Shaping a minibinder for a phage tail assembly protein

How does a small protein cover a surface that mixes oily side chains, charged groups and exposed backbone? Burying the oily parts is favorable, but polar groups that lose their water need new partners. That is the problem posed by this site on a phage tail assembly protein from the Rhizobium/Agrobacterium group.

The target sequence, possibly one domain of the protein: MATVTVKKGATPSEEIVDDANRVVFETDKRGRRIGFRKMSMSMRRRLFKILSAEAGSKVQYVGLAAVAVCVTQINDDPISFPQTESEIDFLIDRLDDDGFEAVGAGMKKHFKIGETSGKVADEAKN

The starting binder, with 63 residues and three helices: HLTKKEKLFAYNLAIFLYYLRELKEKADGEDQEAVEKLAKMVKKGKNPVEKALFERVFIRGEV

A model of the two together, with the target as the first chain:
């Protein structure tokens, strides 16, 4: 009973706030402020069902899509999770190479995701 | 040497494989079907970078 105060207004959803909800920012080479986050479990389920049905044969596309759906903001424009492949495509085009470069570097810097890609790139050098 | 676009591709694919592996570990039957389809697609690739990333990120769990 002494831990009743532990229920300090916490609902299950509010108590589950963690690193996966953290939005971080990077500035791309064009000067755009790009906000992004880790992909939540629900985002993963939704994205991978879309990809497995529609674009599952295109390895380059699935990487672009996975990064794009993590973007939550470009400058002052909030970005909702894309609902369709068309919306994903539009976001991919909007980010372009500069946006993807910034988010990729940021995923590595802020979340330590993608570090192996650099190791593979270094091992390919001769 | 990898070009700038090839390095970007490697970053994007590594991020995809990281999240695919995380779903594989926590998913139920329906999600497992999607994971298996996508993993097969990457595994069938002939590109050496794709093969290395699949092995290191999806199979071994490197980040």
């Amino acid at each position: 009973m002494a831990t009743v105060t532990v229920k300090k207004g916490a609902t299950p959803s509010e108590e589950i706030v963690d690193d996966a909800n953290r939005v971080v920012f990077e500035t791309d080479k064009r000067g755009r402020r790009i906000g992004f986050r880790k992909m939540s479990m629900s985002m993963r389920r939704r994205l991978f069902k879309i990809l497995s049905a529609e674009a599952g044969s295109k390895v380059q596309y699935v990487g672009l899509a996975a990064v794009a759906v993590c973007v939550t903001q470009i400058n002052d424009d909030p970005i909702s999770f894309p609902q369709t492949e068309s919306e994903i495509d539009f976001l991919i085009d909007r980010l372009d190479d500069d946006g993807f470069e910034a988010v990729g570097a940021g995923m590595k810097k802020h979340f330590k995701i993608g570090e192996t890609s650099g190791k593979v790139a270094d091992e390919a050098k001769n | 040497h990898l070009t700038k676009k090839e390095k970007l591709f490697a970053y994007n694919l590594a991020i995809f494989l990281y999240y695919l592996r995380e779903l594989k570990e926590k998913a139920d039957g329906e999600d497992q079907e999607a994971v298996e389809k996508l993993a097969k697609m990457v595994k069938k690739g002939k590109n050496p970078v794709e093969k290395a990333l699949f092995e290191r990120v999806f199979i071994r769990g490197e980040v």

All structures and outcomes here come from a computational model, so they are plausible but unmeasured. Each variant is built on the running best and compared with it. Mutations are always in the binder, and the residues they contact are the target's.

1. What does F9R do to the starting design? In helix 1, F9 rests against target V59 and Q60. Prediction: it is expected to strengthen binding, and becomes the running best. R9 keeps only Q60, while binder V63 trades a backbone hydrogen bond with G114 for one with T116. Arginine may suit the polar glutamine better than a phenyl ring does.

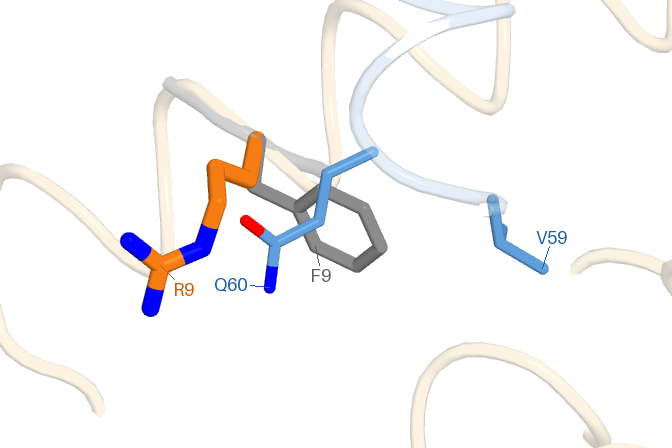
F9R beside target V59 and Q60, with the old side chain gray, the new one orange and target residues blue. Dashes in these pictures mark polar contacts in a single prediction; the text follows the consensus of the predictions, so the two can differ.

2. How does L38W+E62L fare? L38 in helix 2 touches target F48, L51 and S52, and E62 in the tail hydrogen-bonds to T116. Prediction: the pair is modelled to bind worse. W38 reaches S57 and V62 but leaves S52, and L62 only grazes T116. Crowding by tryptophan or the lost hydrogen bond could be responsible.

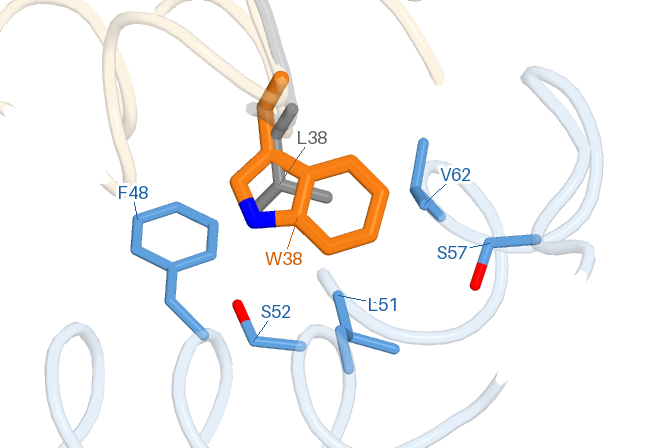
L38W among target F48, L51, S52, S57 and V62.

3. What about Y11L? This helix 1 tyrosine lies against target G104, G114 and S117 and hydrogen-bonds to the backbone of G104, K108 and I113. Prediction: leucine is expected to strengthen binding and is carried forward. It contacts G104, K108 and G114 without those bonds, so a smaller side chain may simply fit better here.

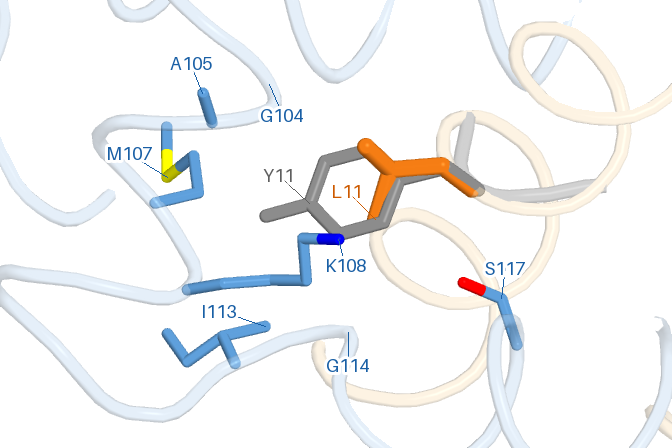
Y11L near target G104, K108, I113, G114 and S117.

4. What follows from E22P+A52T? E22 in helix 1 forms a salt bridge with target R44, and A52 in helix 3 touches V120. Prediction: computed binding is far weaker. Neither new residue holds a steady contact. Proline, lacking a backbone NH, probably distorts helix 1, though threonine may contribute.

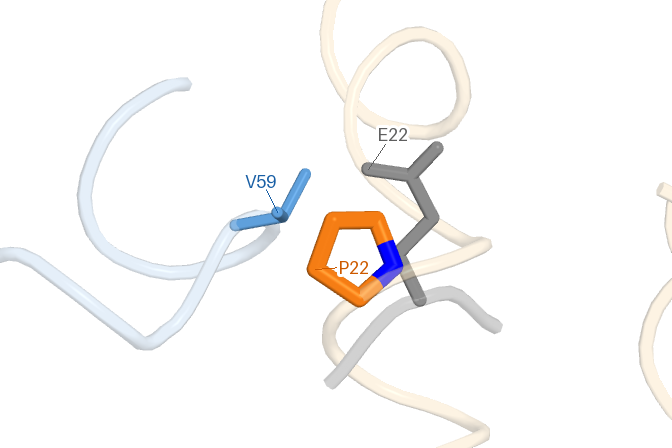
E22P with target V59, the old binder overlaid on the new pose.

5. Does N12T matter? N12 in helix 1 sits against target G63 and V67. Prediction: modelled binding is about the same, and the running best stands. Threonine keeps both neighbors and adds L64, with no evident benefit.

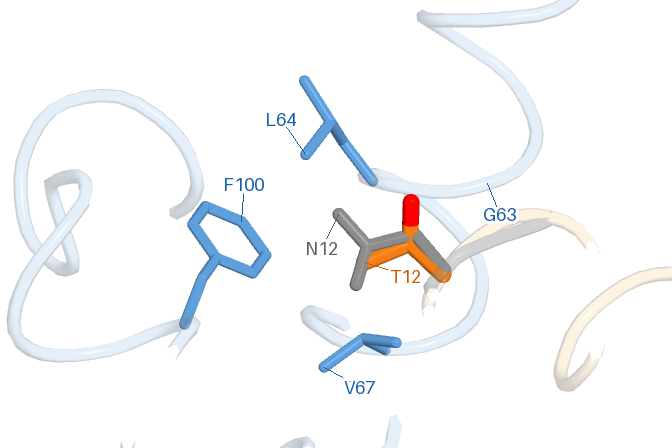
N12T with target G63, L64, V67 and F100.

6. What happens with L20V? L20 in helix 1 leans on target F48. Prediction: the mutation is expected to weaken binding greatly. Valine still touches F48, but binder L23 loses R45, binder E30 its salt bridge to K49, and binder K37 its hydrogen bond to S52. The shorter, beta-branched side chain may unsettle the packing of helices 1 and 2.

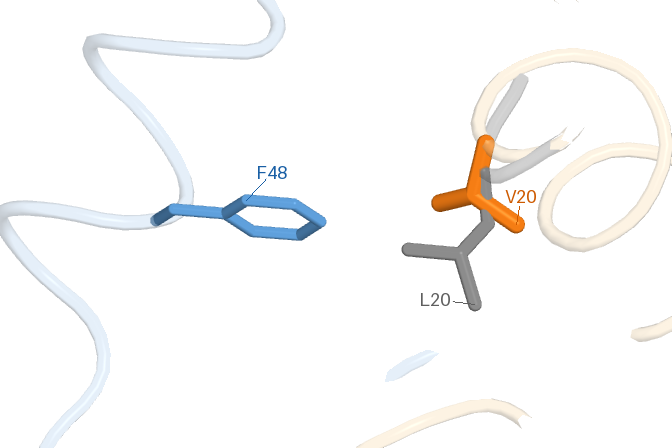
L20V beside target F48.

7. Where does K4Y+L38I lead? K4 in helix 1 lies near the like charge of target K29, while L38 meets F48, L51 and S52. Prediction: this variant is computed to bind far worse. The model cannot place it reliably, so contacts offer no explanation and neither mutation can be singled out.

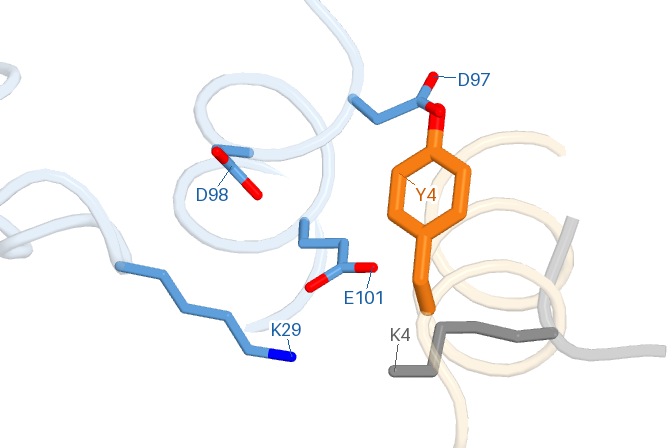
K4Y overlaid on the earlier pose, with target K29, D97, D98 and E101.

8. What does L2M change? L2, in the opening loop, touches target A121. Prediction: expected binding hardly moves, so leucine stays. Methionine touches the same alanine, suggesting that either hydrophobic side chain serves.

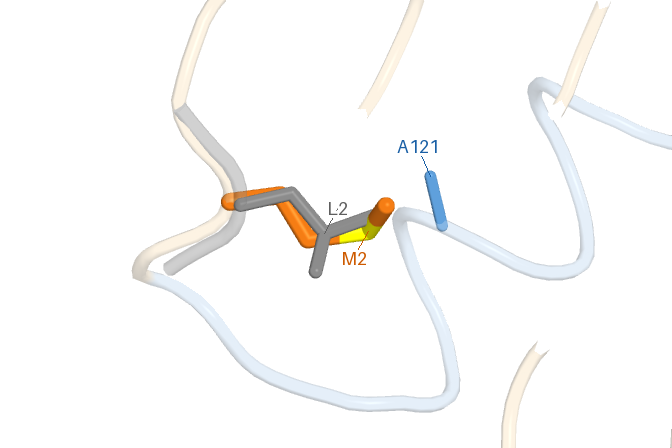
L2M next to target A121.

9. How about N12S? Asparagine is still in place against target G63 and V67. Prediction: computed binding is level with the running best, which stays. Serine keeps G63 and exchanges V67 for L64. Together with N12T, this suggests that several small polar residues fit.

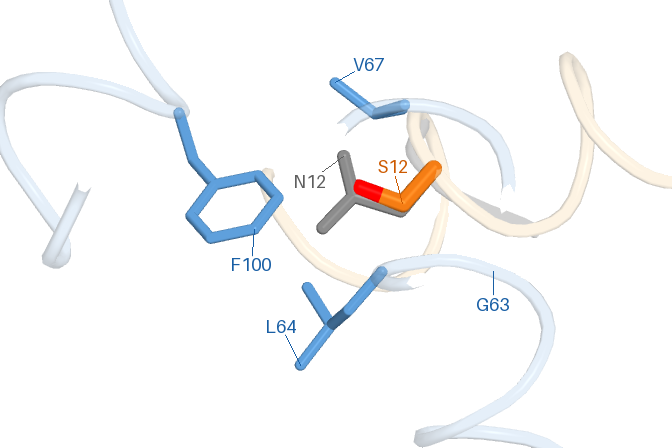
N12S with target G63, L64, V67 and F100.

10. What comes of H1E+L53H? The terminal H1 brushes target K125, and L53 in helix 3 covers T116, S117 and V120. Prediction: the pair is expected to weaken binding. E1 finds no lasting partner, and H53 loses T116, as does the packing of binder E62. Polar histidine may cover this patch poorly, though its effect is not isolated.

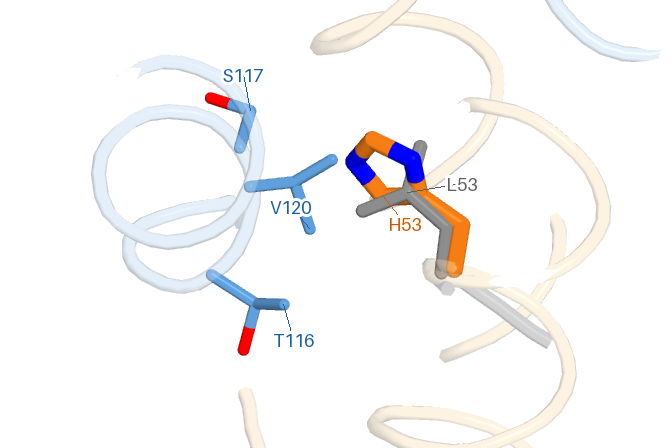
L53H facing target T116, S117 and V120.

11. What is the effect of V63L? The binder's last residue makes backbone-to-backbone hydrogen bonds with target G114, E115 and T116. Prediction: leucine is modelled to bind far worse. No dependable bound structure emerges, leaving the cause unclear.

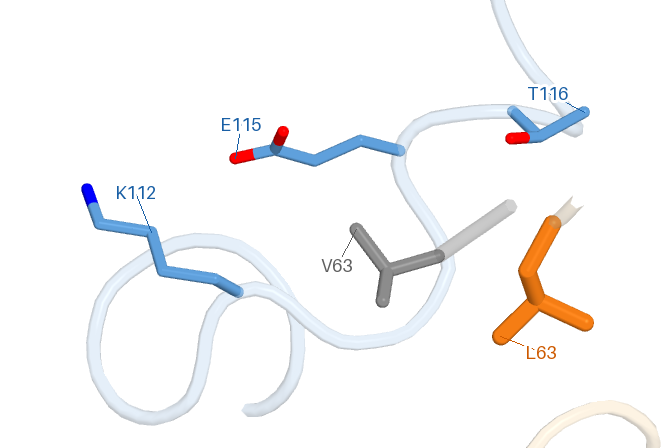
V63L overlaid on the earlier pose, with target K112, E115 and T116.

12. How does A27G+V63N compare? A27, in the loop after helix 1, has no stable target contact, while V63 pairs with the backbone of G114 through T116. Prediction: the variant is expected to bind better and becomes the running best. N63 keeps backbone bonds to E115 and T116, and its side chain hydrogen-bonds to the backbone of K112. That bond is a plausible reason, but glycine could also ease the turn.

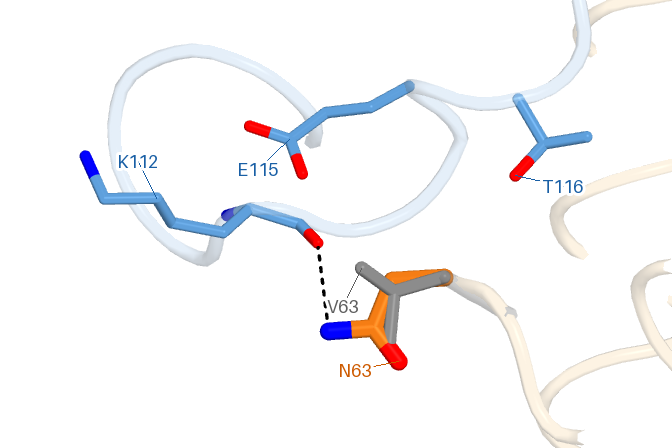
V63N with target K112, E115 and T116.

13. What does Y19F+V49I do? Y19 in helix 1 contacts target K38, M39, R44, F48 and I113 and hydrogen-bonds to the M39 backbone. V49 in helix 3 skims V120 and A124. Prediction: modelled binding is similar, and the pair is not kept. F19 loses the hydrogen bond but adds C70, and I49 settles against V120. The ring may matter more than the hydroxyl, or the changes may offset each other.

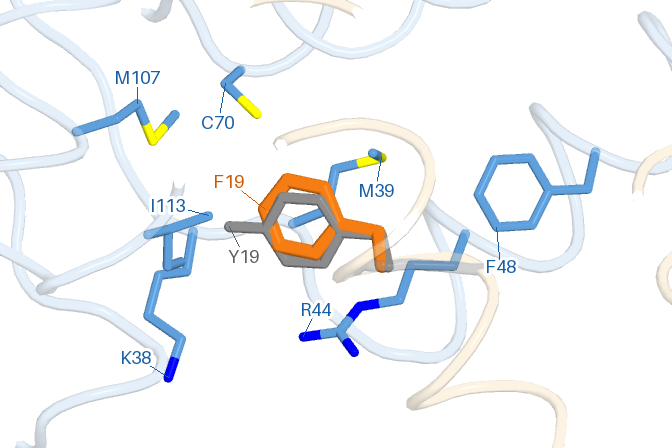
Y19F among target K38, M39, R44, F48, C70 and I113.

14. Does I15L make a difference? I15 in helix 1 nestles against target V67, M107 and I113. Prediction: little change in binding is expected, so isoleucine remains. Leucine keeps these contacts and adds G114, while binder N63 loses its bond to K112. This hydrophobic patch seems to accept either shape.

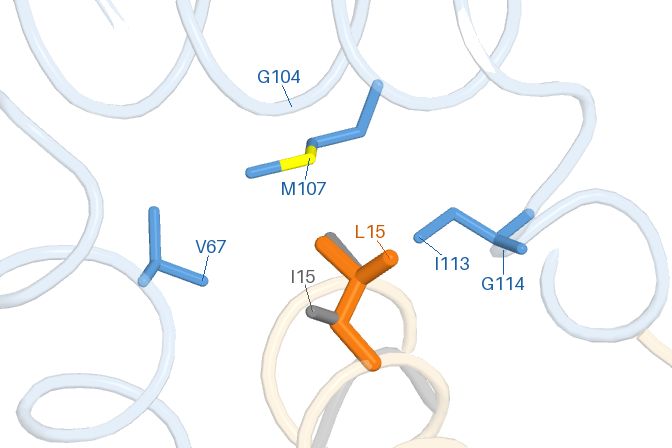
I15L with target V67, M107, I113 and G114.

15. And E22A? E22 lies against target R44 in a salt bridge. Prediction: computed binding is essentially unchanged, and E22 stays. Alanine scarcely reaches R44, while binder K37 regains a hydrogen bond to S52. The bridge looks dispensable, so its loss alone is unlikely to explain E22P+A52T.

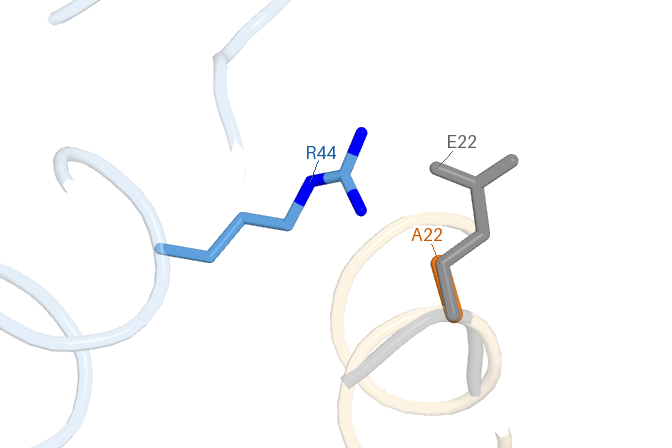
E22A beside target R44.

16. What does A34L bring? A34 in helix 2 touches target F48. Prediction: the variant is expected to bind about as well and is set aside. Leucine adds K49, but binder Y19, L23 and M41 lose target F48, R45 and K58 respectively, perhaps cancelling any gain.

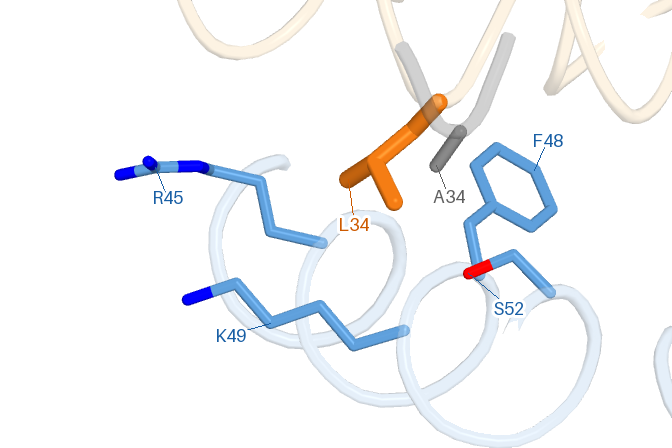
A34L with target R45, F48, K49 and S52.

17. What about A34T, at the same alanine against target F48? Prediction: modelled binding holds steady, and alanine is retained. Threonine also touches F48, so the position appears to tolerate some variety in size and polarity.

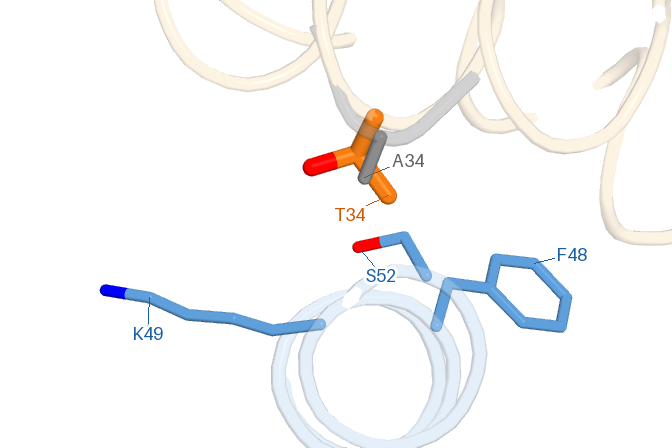
A34T with target F48, K49 and S52.

18. How does A14L+L38A turn out? A14 in helix 1 lightly touches target G114 and S117, and L38 lies on F48, L51 and S52. Prediction: the pair is computed to weaken binding sharply. No reliable placement is found. Alanine might leave a cavity at 38, or leucine might crowd position 14.

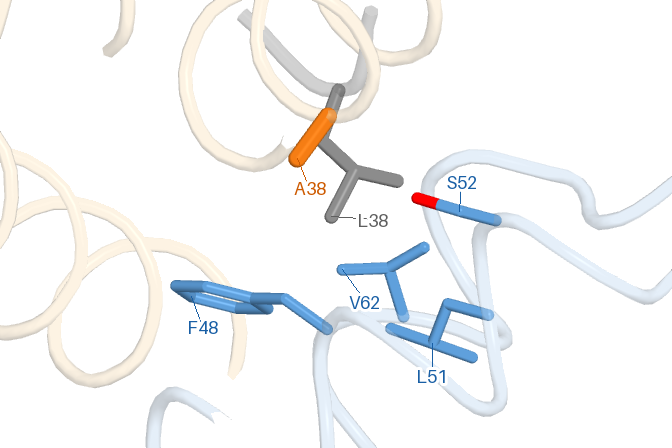
L38A with target F48, L51, S52 and V62.

19. What results from E50L+N63Y? E50 in helix 3 touches target V59, and N63 hydrogen-bonds to K112, E115 and T116. Prediction: this variant is expected to bind far worse. L50 keeps V59, while Y63 rests against K112 and stays bonded only to T116. The lost tail bonds may be the cause, though removing the charge at 50 could also matter.

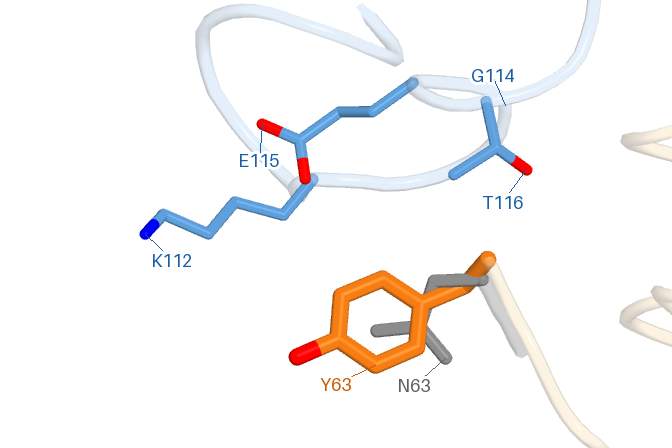
N63Y with target K112, G114, E115 and T116.

The best design overall carries F9R+Y11L+A27G+V63N and is predicted to bind far better than the start.

Its sequence: HLTKKEKLRALNLAIFLYYLRELKEKGDGEDQEAVEKLAKMVKKGKNPVEKALFERVFIRGEN

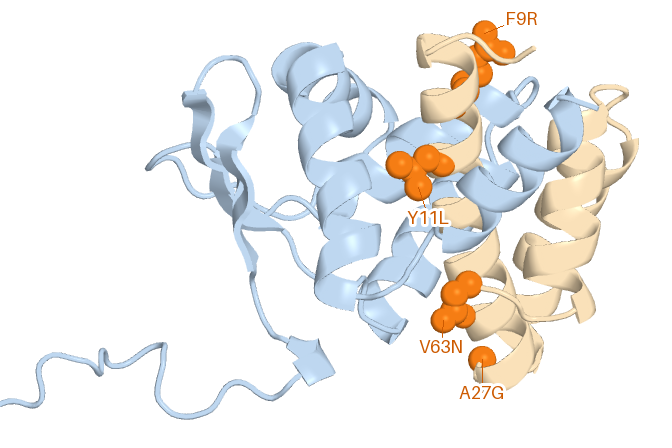
The final complex, with the target pale blue, the binder pale orange and side chains that differ from the start as orange spheres.

What does this target want? The predictions favor a hydrophobic core, with binder F16, Y19, L20, L23 and L38 around target F48, binder I15 against V67, M107 and I113, and binder L53 over T116, S117 and V120. They prefer arginine to phenylalanine at binder position 9, and leucine to tyrosine at 11. They also favor a tail that hydrogen-bonds to the target's backbone, with asparagine at 63, tested only alongside glycine at 27. There is latitude for small polar residues at 12, leucine or isoleucine at 15, alanine at 22 and modest changes at 2 and 34.

The clearest things to avoid are valine at 20 and leucine at 63, both chemically mild mutations with large predicted costs. Paired mutations also argue, less directly, against replacing L38 and against proline at 22, histidine at 53 or tyrosine at 63.